# Nanobody mutations at the surface of an XRE family regulator

The surface this nanobody covers is a patch of short helices and connecting loops on an XRE family transcriptional regulator from Pseudomonadota, where tyrosines and leucines sit among charged side chains. The structures and binding effects described here all come from computation, and none has been measured.

Target sequence: MRIDARYLKQLRRYRGLSQERLSDGCIDAGHYVSLSSIKRAEAGKCILYRTAGNLARYFNISVESLMGKDD

Starting nanobody: QVQLQESGGGLVQAGGSLRLSCAASGSIISKNNPGWYRQAPGKQRELVAAISPAGNTVYANSVKGRFTISRDNAANTVYLQMNSLKPEDTAVYYCNVERQIGPGRFYNYWGQGTQVTVSS

Predicted structure:
Amino acid sequence: MRIDARYLKQLRRYRGLSQERLSDGCIDAGHYVSLSSIKRAEAGKCILYRTAGNLARYFNISVESLMGKDD
Amino acid sequence: QVQLQESGGGLVQAGGSLRLSCAASGSIISKNNPGWYRQAPGKQRELVAAISPAGNTVYANSVKGRFTISRDNAANTVYLQMNSLKPEDTAVYYCNVERQIGPGRFYNYWGQGTQVTVSS
Repeated sequence: MRIDARYLKQLRRYRGLSQERLSDGCIDAGHYVSLSSIKRAEAGKCILYRTAGNLARYFNISVESLMGKDD
Repeated sequence: QVQLQESGGGLVQAGGSLRLSCAASGSIISKNNPGWYRQAPGKQRELVAAISPAGNTVYANSVKGRFTISRDNAANTVYLQMNSLKPEDTAVYYCNVERQIGPGRFYNYWGQGTQVTVSS
């Protein structure tokens, strides 16, 4: 699945996180997301639904919000 | 104990404006990432807006250009100015403060929520 890469960058950058720090933070919070998955997502490439779900849990938002399908 | 109290919700007609306020106990607004989330019936909670200590902001795509987050550090208060309201903005709005507790690790404080209802 594809997520909104620009929005993901905004969510990460507003917190002052590198891609590596984001991956480490996800893993430490129990929401496994690899660095390679973050790099793929921010490059506009497909990632696993489970990976998108773990990102959404880390950011306290829905997967739909990450896909750019906000109301 | 950290406590967050939202106010400013209510009923408003489409096209109208509301300003939400969130007063925090302690000096946590200036040092952390305050923000607003919302949850409509039958939907999952969504980020609306957030602001960092440096003043960097993030907005949901659905509210960009209509909503503005701001803060008053001296008053330990964060605001959400909501203009050009639409019925789709109807939800319970929650104040949130995200506190960094380590590299990439955050603790979240949540308010009780305030209802915003936008009638057509």

Numbering runs sequentially along each chain and follows no antibody scheme. In the starting model, the binder's CDR1 and CDR2 meet the helix carrying target Y7, Q10 and Y14. CDR3 reaches target R15, L17, R21, D28 and Y58, and the framework touches target D4, N60 and S62. Each candidate is built from the best design so far and compared with it.

## CDR2 and the edges of CDR3

The first candidate is I51->S + V58->I + G104->Y. In CDR2, I51 grazes target Y14 and V58 rests against target Y7, Q10 and Y14, while G104 in CDR3 makes a backbone hydrogen bond to target Y58. Assessed by prediction, this binder performs about like the starting design, which stays in place.

S51 forms a backbone hydrogen bond to target Y14, and I58 contacts target L11 and Y14. Y104 keeps the backbone bond and spreads over target R21, D24, G25 and D28. The added contact brings no net gain, though opposing effects could be cancelling.

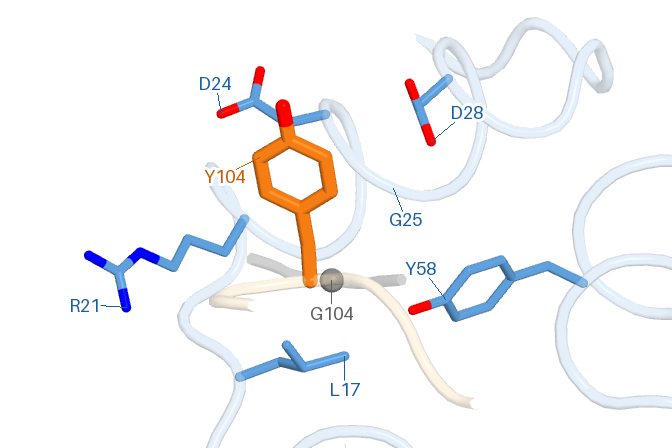
G104->Y among target R21, D24, G25, D28 and Y58, with the old side chain gray, the new one orange and target residues blue. The close-ups each come from a single predicted structure, whose polar contacts are dashed; the discussion ignores those that don't recur across predictions.

Next is V58->E + N108->H, changing the valine against target Y7, Q10 and Y14 and a CDR3 asparagine that brushes target N60. If these mutations are applied, predicted binding goes down sharply. The model finds no reliable placement for the binder. A carboxylate pressed against a largely nonpolar helix face is a plausible cause, since it must shed water, but H108 may contribute.

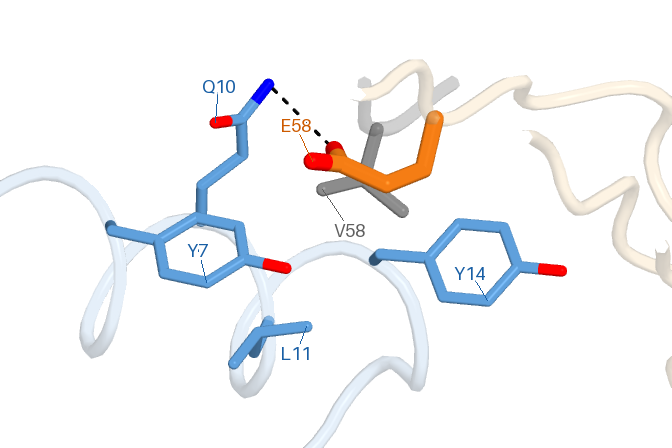
V58->E beside target Y7, Q10, L11 and Y14.

S52->G removes a CDR2 side chain that lies against target Y14. On this prediction, the mutation makes binding stronger, and the candidate becomes the best design so far.

G52 hardly touches the tyrosine, but binder N56 now settles against it, and binder S62 gains a backbone hydrogen bond to target D70. Binder V58 also reaches target L11 in this design. Glycine probably gives the loop the room or flexibility to fit more closely around Y14.

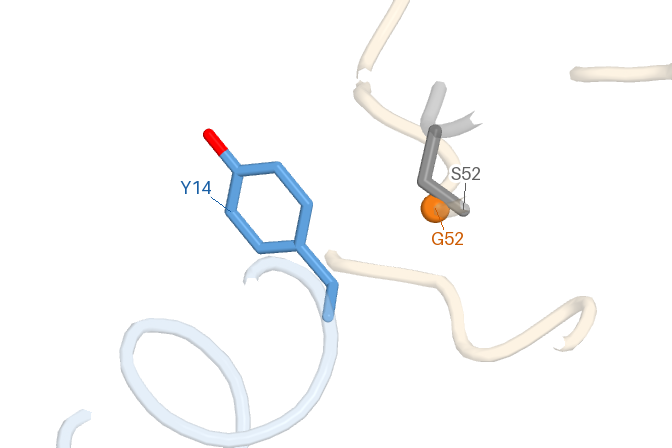
S52->G next to target Y14.

## Around target Y14 and R15

N33->Q + N56->Y enlarges asparagines in CDR1 and CDR2, both in contact with target Y14. With this pair, the binder is expected to bind less tightly. Q33 only skims target Y14 and R15, and Y56 finds no lasting partner. Binder V58 also loses target Q10 and L11, although the framework picks up target N60 and S62. The larger side chains may shift the binder on the helix.

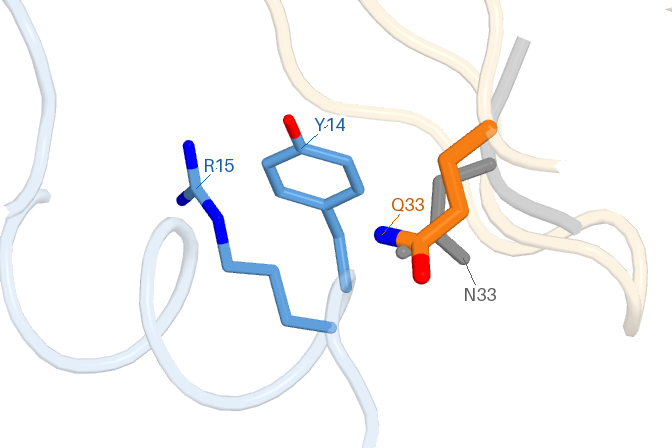
N33->Q near target Y14 and R15.

E98->R reverses the charge of a CDR3 residue that lies against target R15 and forms a salt bridge with it. The predicted binding outlook is strongly negative, and no dependable complex emerges. This mutation stands alone, and the likely explanation is simple: an attractive pair gives way to neighboring positive charges.

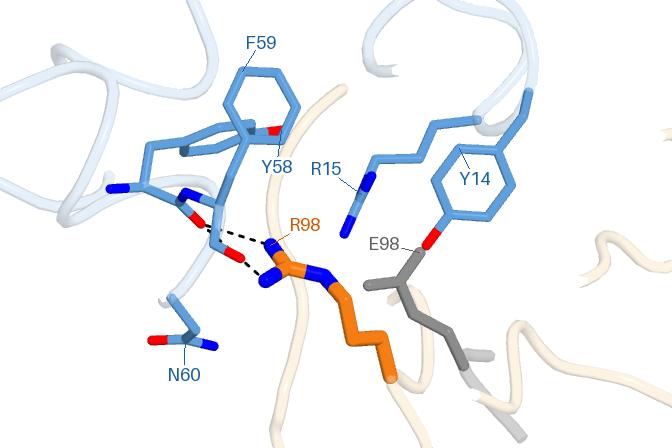
E98->R with target Y14, R15, Y58, F59 and N60.

N33->M + A50->Y + V58->I adds bulk at binder positions that all touch target Y14, with V58 also meeting target Y7, Q10 and L11. Assessed in the model, the binder falls far below the best design so far and has no well-defined position on the target. Crowding around Y14 seems likely. The step from alanine to tyrosine is the biggest, and I58 appeared earlier in a neutral candidate, but nothing isolates the cause.

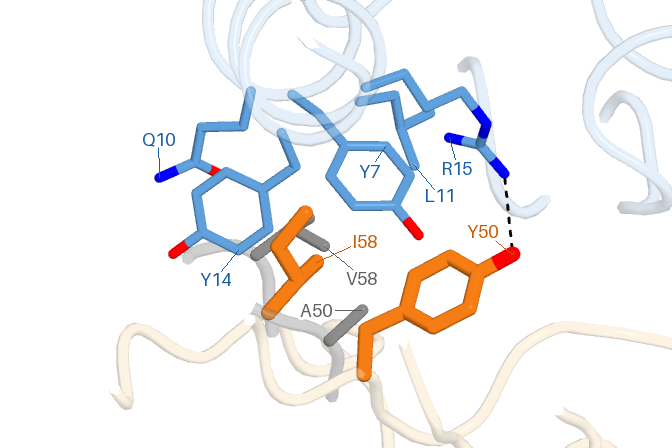
V58->I and A50->Y facing target Y7, Q10, L11, Y14 and R15.

## The CDR2 turn and the helix face

P53->V + A54->G + G55->Y rewrites the CDR2 turn, where P53 lightly touches target Y14 and the other two have no stable contact. If this set is applied, binding is predicted to go up, so it is carried forward alongside G52.

None of the new residues holds a steady contact with the target, so the contacts do not explain the gain. Removing a proline and moving a glycine could change the loop's preferred shape, but that is a guess.

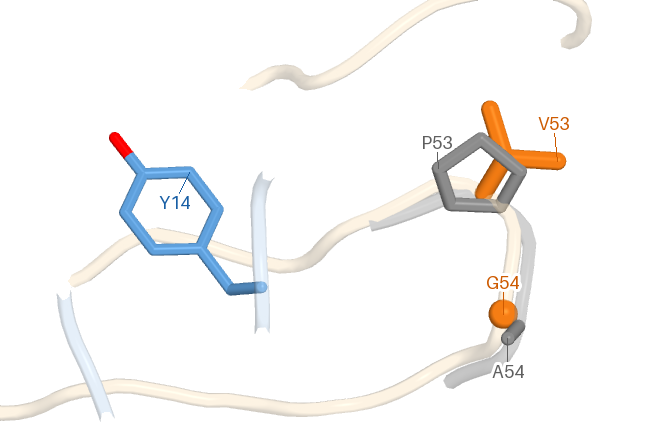
P53->V and A54->G near target Y14.

V58->A + Y107->E trims the valine touching target Y7, Q10, L11 and Y14, and replaces a CDR3 tyrosine that has no consistent target partner. On this prediction, the pair makes binding stronger, and both mutations join the best design so far.

A58 keeps only target Q10 and Y14, E107 makes no persistent contact, and binder R105 loosens from target D28. Alanine may let the binder sit more comfortably on the helix, or the added negative charge may suit this arginine-rich surface. The two effects cannot be separated here.

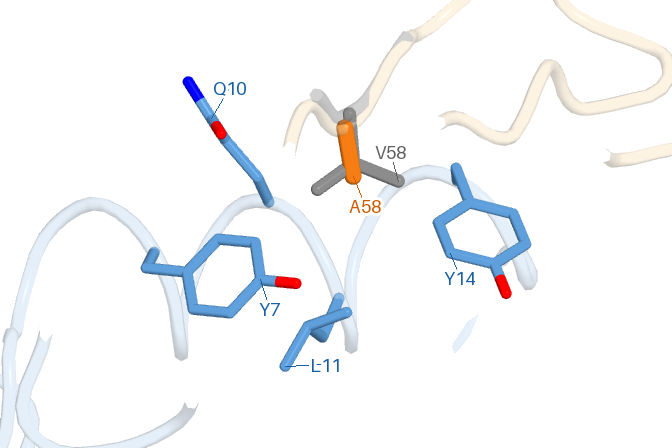
V58->A against target Y7, Q10, L11 and Y14.

A58->V + P103->F + R105->K restores the valine and alters the CDR3 tip. Beforehand, A58 touches target Q10 and Y14, P103 leans on target R21, and R105 just reaches target D28. With these mutations, the binder is expected to bind less tightly. V58 regains target Y7 and L11, F103 still meets R21, and K105 has no regular partner. Recovering the helix contacts is evidently not enough, and losing the proline's rigidity may carry a cost.

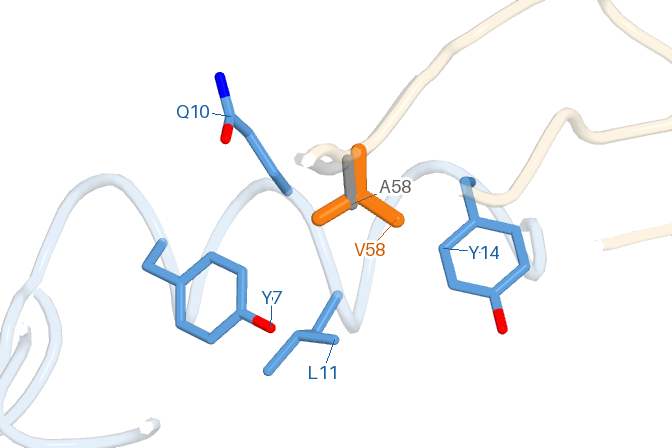
A58->V alongside target Y7, Q10, L11 and Y14.

G52->L puts a branched side chain where the binder's glycine only grazes target Y14. Here the computed outlook for binding is strongly negative, with no trustworthy binding geometry. Glycine beats serine in the earlier background and leucine in this one, which suggests that the position has little room or needs a backbone shape that glycine adopts easily.

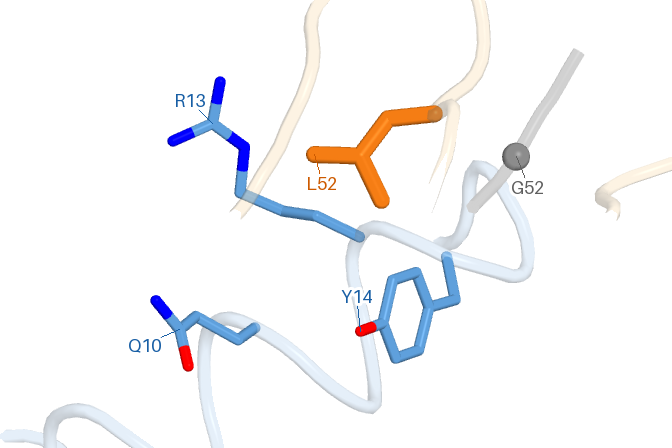
G52->L beside target Q10, R13 and Y14.

## The CDR3 tip and the flanks of the helix

N33->G + P103->F + G104->M changes binder residues that respectively touch target Y14, touch target R21 and hydrogen-bond through the backbone to target Y58. Assessed computationally, the binder underperforms the best design so far by a wide margin, and its placement becomes uncertain. It may be losing support at Y14 and the shape of the CDR3 tip together. Bulk at 104 is an incomplete explanation, since tyrosine fits there in the first candidate.

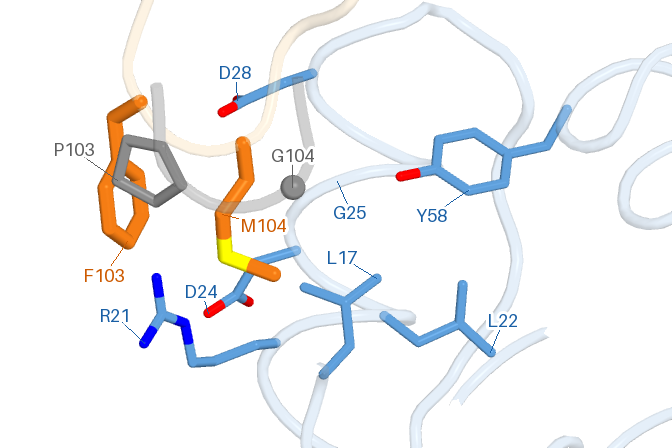
G104->M and P103->F among target L17, R21, D24, G25, D28 and Y58.

N56->G + P103->F replaces the binder's asparagine against target Y14 and its proline against target R21. If both are applied, modelled binding goes down. G56 makes only glancing contact with Y14, F103 stays on R21, and binder N61 loses a hydrogen bond to the backbone of target G68. Thinner cover on the tyrosine or a looser CDR3 could each account for the drop.

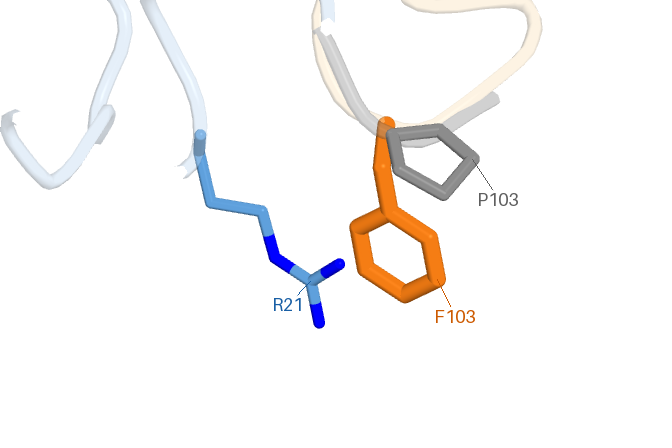
P103->F next to target R21.

N56->S + N108->D shortens the same Y14 contact and puts a charge on the CDR3 residue that brushes target N60. On this prediction, the pair would make binding weaker. S56 still contacts Y14, and D108 remains at the fringe of N60. Binder E98 even gains contact and a hydrogen bond with Y14, while binder R105 returns to target D28. These contacts give no clear reason for the loss.

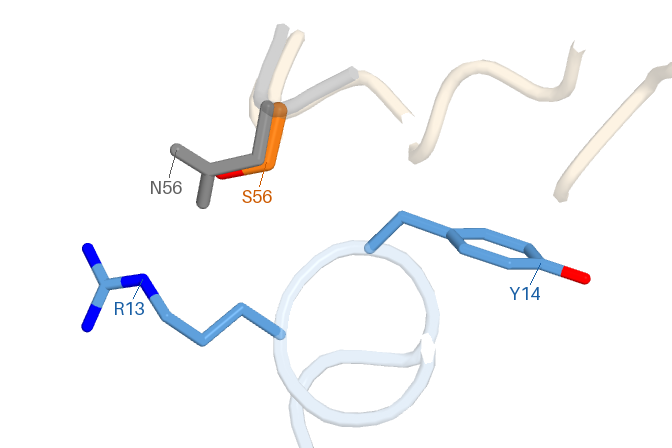
N56->S near target R13 and Y14.

A58->V + P103->F revisits the binder's alanine on target Q10 and Y14 and its proline on target R21, this time leaving R105 alone. With this combination, the binder is expected to bind less tightly. V58 again extends to target Y7 and L11, F103 keeps R21, and the bond from binder N61 to target G68 disappears. The earlier drop therefore does not require K105. Every candidate containing F103 loses ground, making it a suspect, though it is never tested alone.

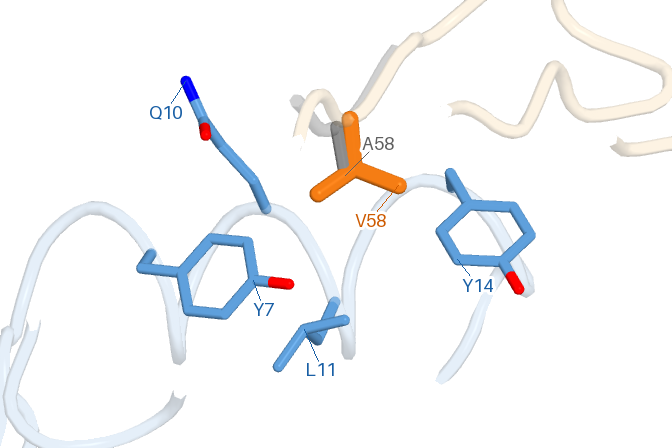
A58->V shown with target Y7, Q10, L11 and Y14.

R105->K by itself keeps the positive charge at a binder position in faint contact with target D28. Its predicted binding outlook is roughly neutral, and the best design so far stays as it is. K105 has no sustained contact, suggesting that the arginine's reach toward D28 adds little. The bond from binder N61 to target G68 is lost here too, so that loss alone is a poor explanation for the other drops.

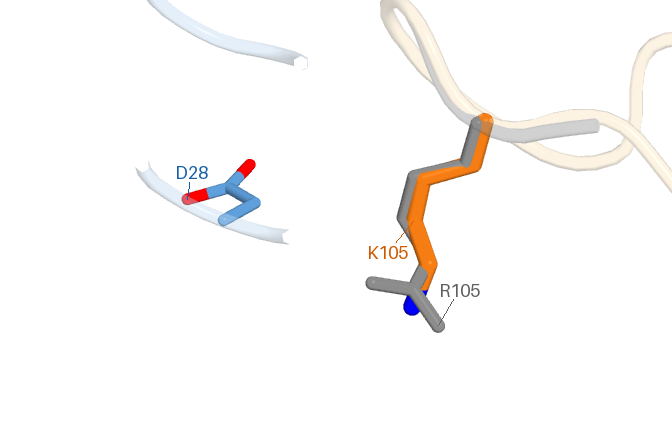
R105->K near target D28.

## The loops around target Y14

N56->S + T57->P alters neighbors in CDR2, where N56 rests on target Y14 and T57 lightly touches target Q10 and Y14. Assessed in the model, this binder does far worse than the best design so far.

S56 now only skims Y14, and P57 only Q10. Binder Y55 moves onto target R13, Y14 and G16, while binder N33 loses Y14. Proline restricts the backbone and removes an amide hydrogen, so it may be reshaping the loop, although S56 also appears in another losing pair.

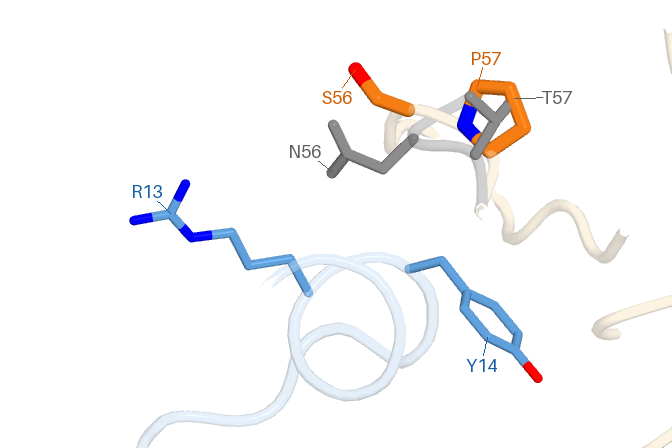
N56->S and T57->P beside target R13 and Y14.

N33->M + N56->L makes both binder asparagines on target Y14 hydrophobic. If this pair is applied, binding is predicted to go down. L56 keeps Y14, but M33 shifts to target R15. Binder V53 gains contact with R15 and a backbone hydrogen bond to Y14, without rescuing the result. The compact, polar asparagines may simply fit around the tyrosine better.

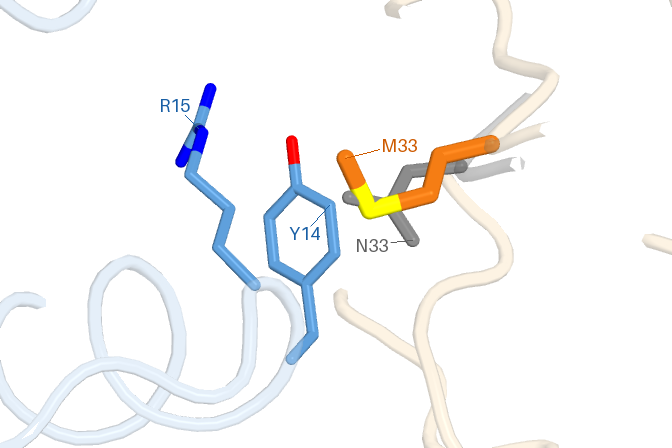
N33->M with target Y14 and R15.

## The whole interface

The best design overall carries S52->G + P53->V + A54->G + G55->Y + V58->A + Y107->E. It is predicted to bind far better than the starting nanobody, and its interface is modelled with confidence.

Final sequence: QVQLQESGGGLVQAGGSLRLSCAASGSIISKNNPGWYRQAPGKQRELVAAIGVGYNTAYANSVKGRFTISRDNAANTVYLQMNSLKPEDTAVYYCNVERQIGPGRFENYWGQGTQVTVSS

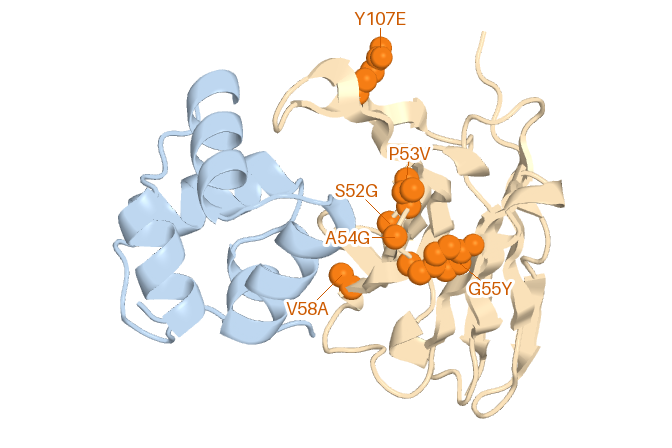
The final complex, with the target pale blue, the binder pale orange and side chains that differ from the start as orange spheres.

The predictions favor a close ring of small residues around target Y14: binder N33, A50, N56 and A58, with glycine at 52. They also favor an acid at binder 98 to pair with target R15. The preferences at 52 and 98 rest on single mutations, while those at 33, 50, 56 and 58 come from combinations and are less certain.

In CDR3, the favored design keeps P103 against target R21, the G104 backbone bonded to target Y58, and the never-varied F106 against target R15 and L17. Binder 105 accepts arginine or lysine. In the framework, N61 hydrogen-bonds to target G68 and D70, while E46 sits near target D70 and D71, a possible repulsion that remains untested.

The predictions argue most clearly against a large side chain at binder 52 and a positive charge at 98. More tentatively, they disfavor crowding target Y14, replacing either asparagine beside it, and placing glutamate at binder 58, proline at 57 or phenylalanine at 103.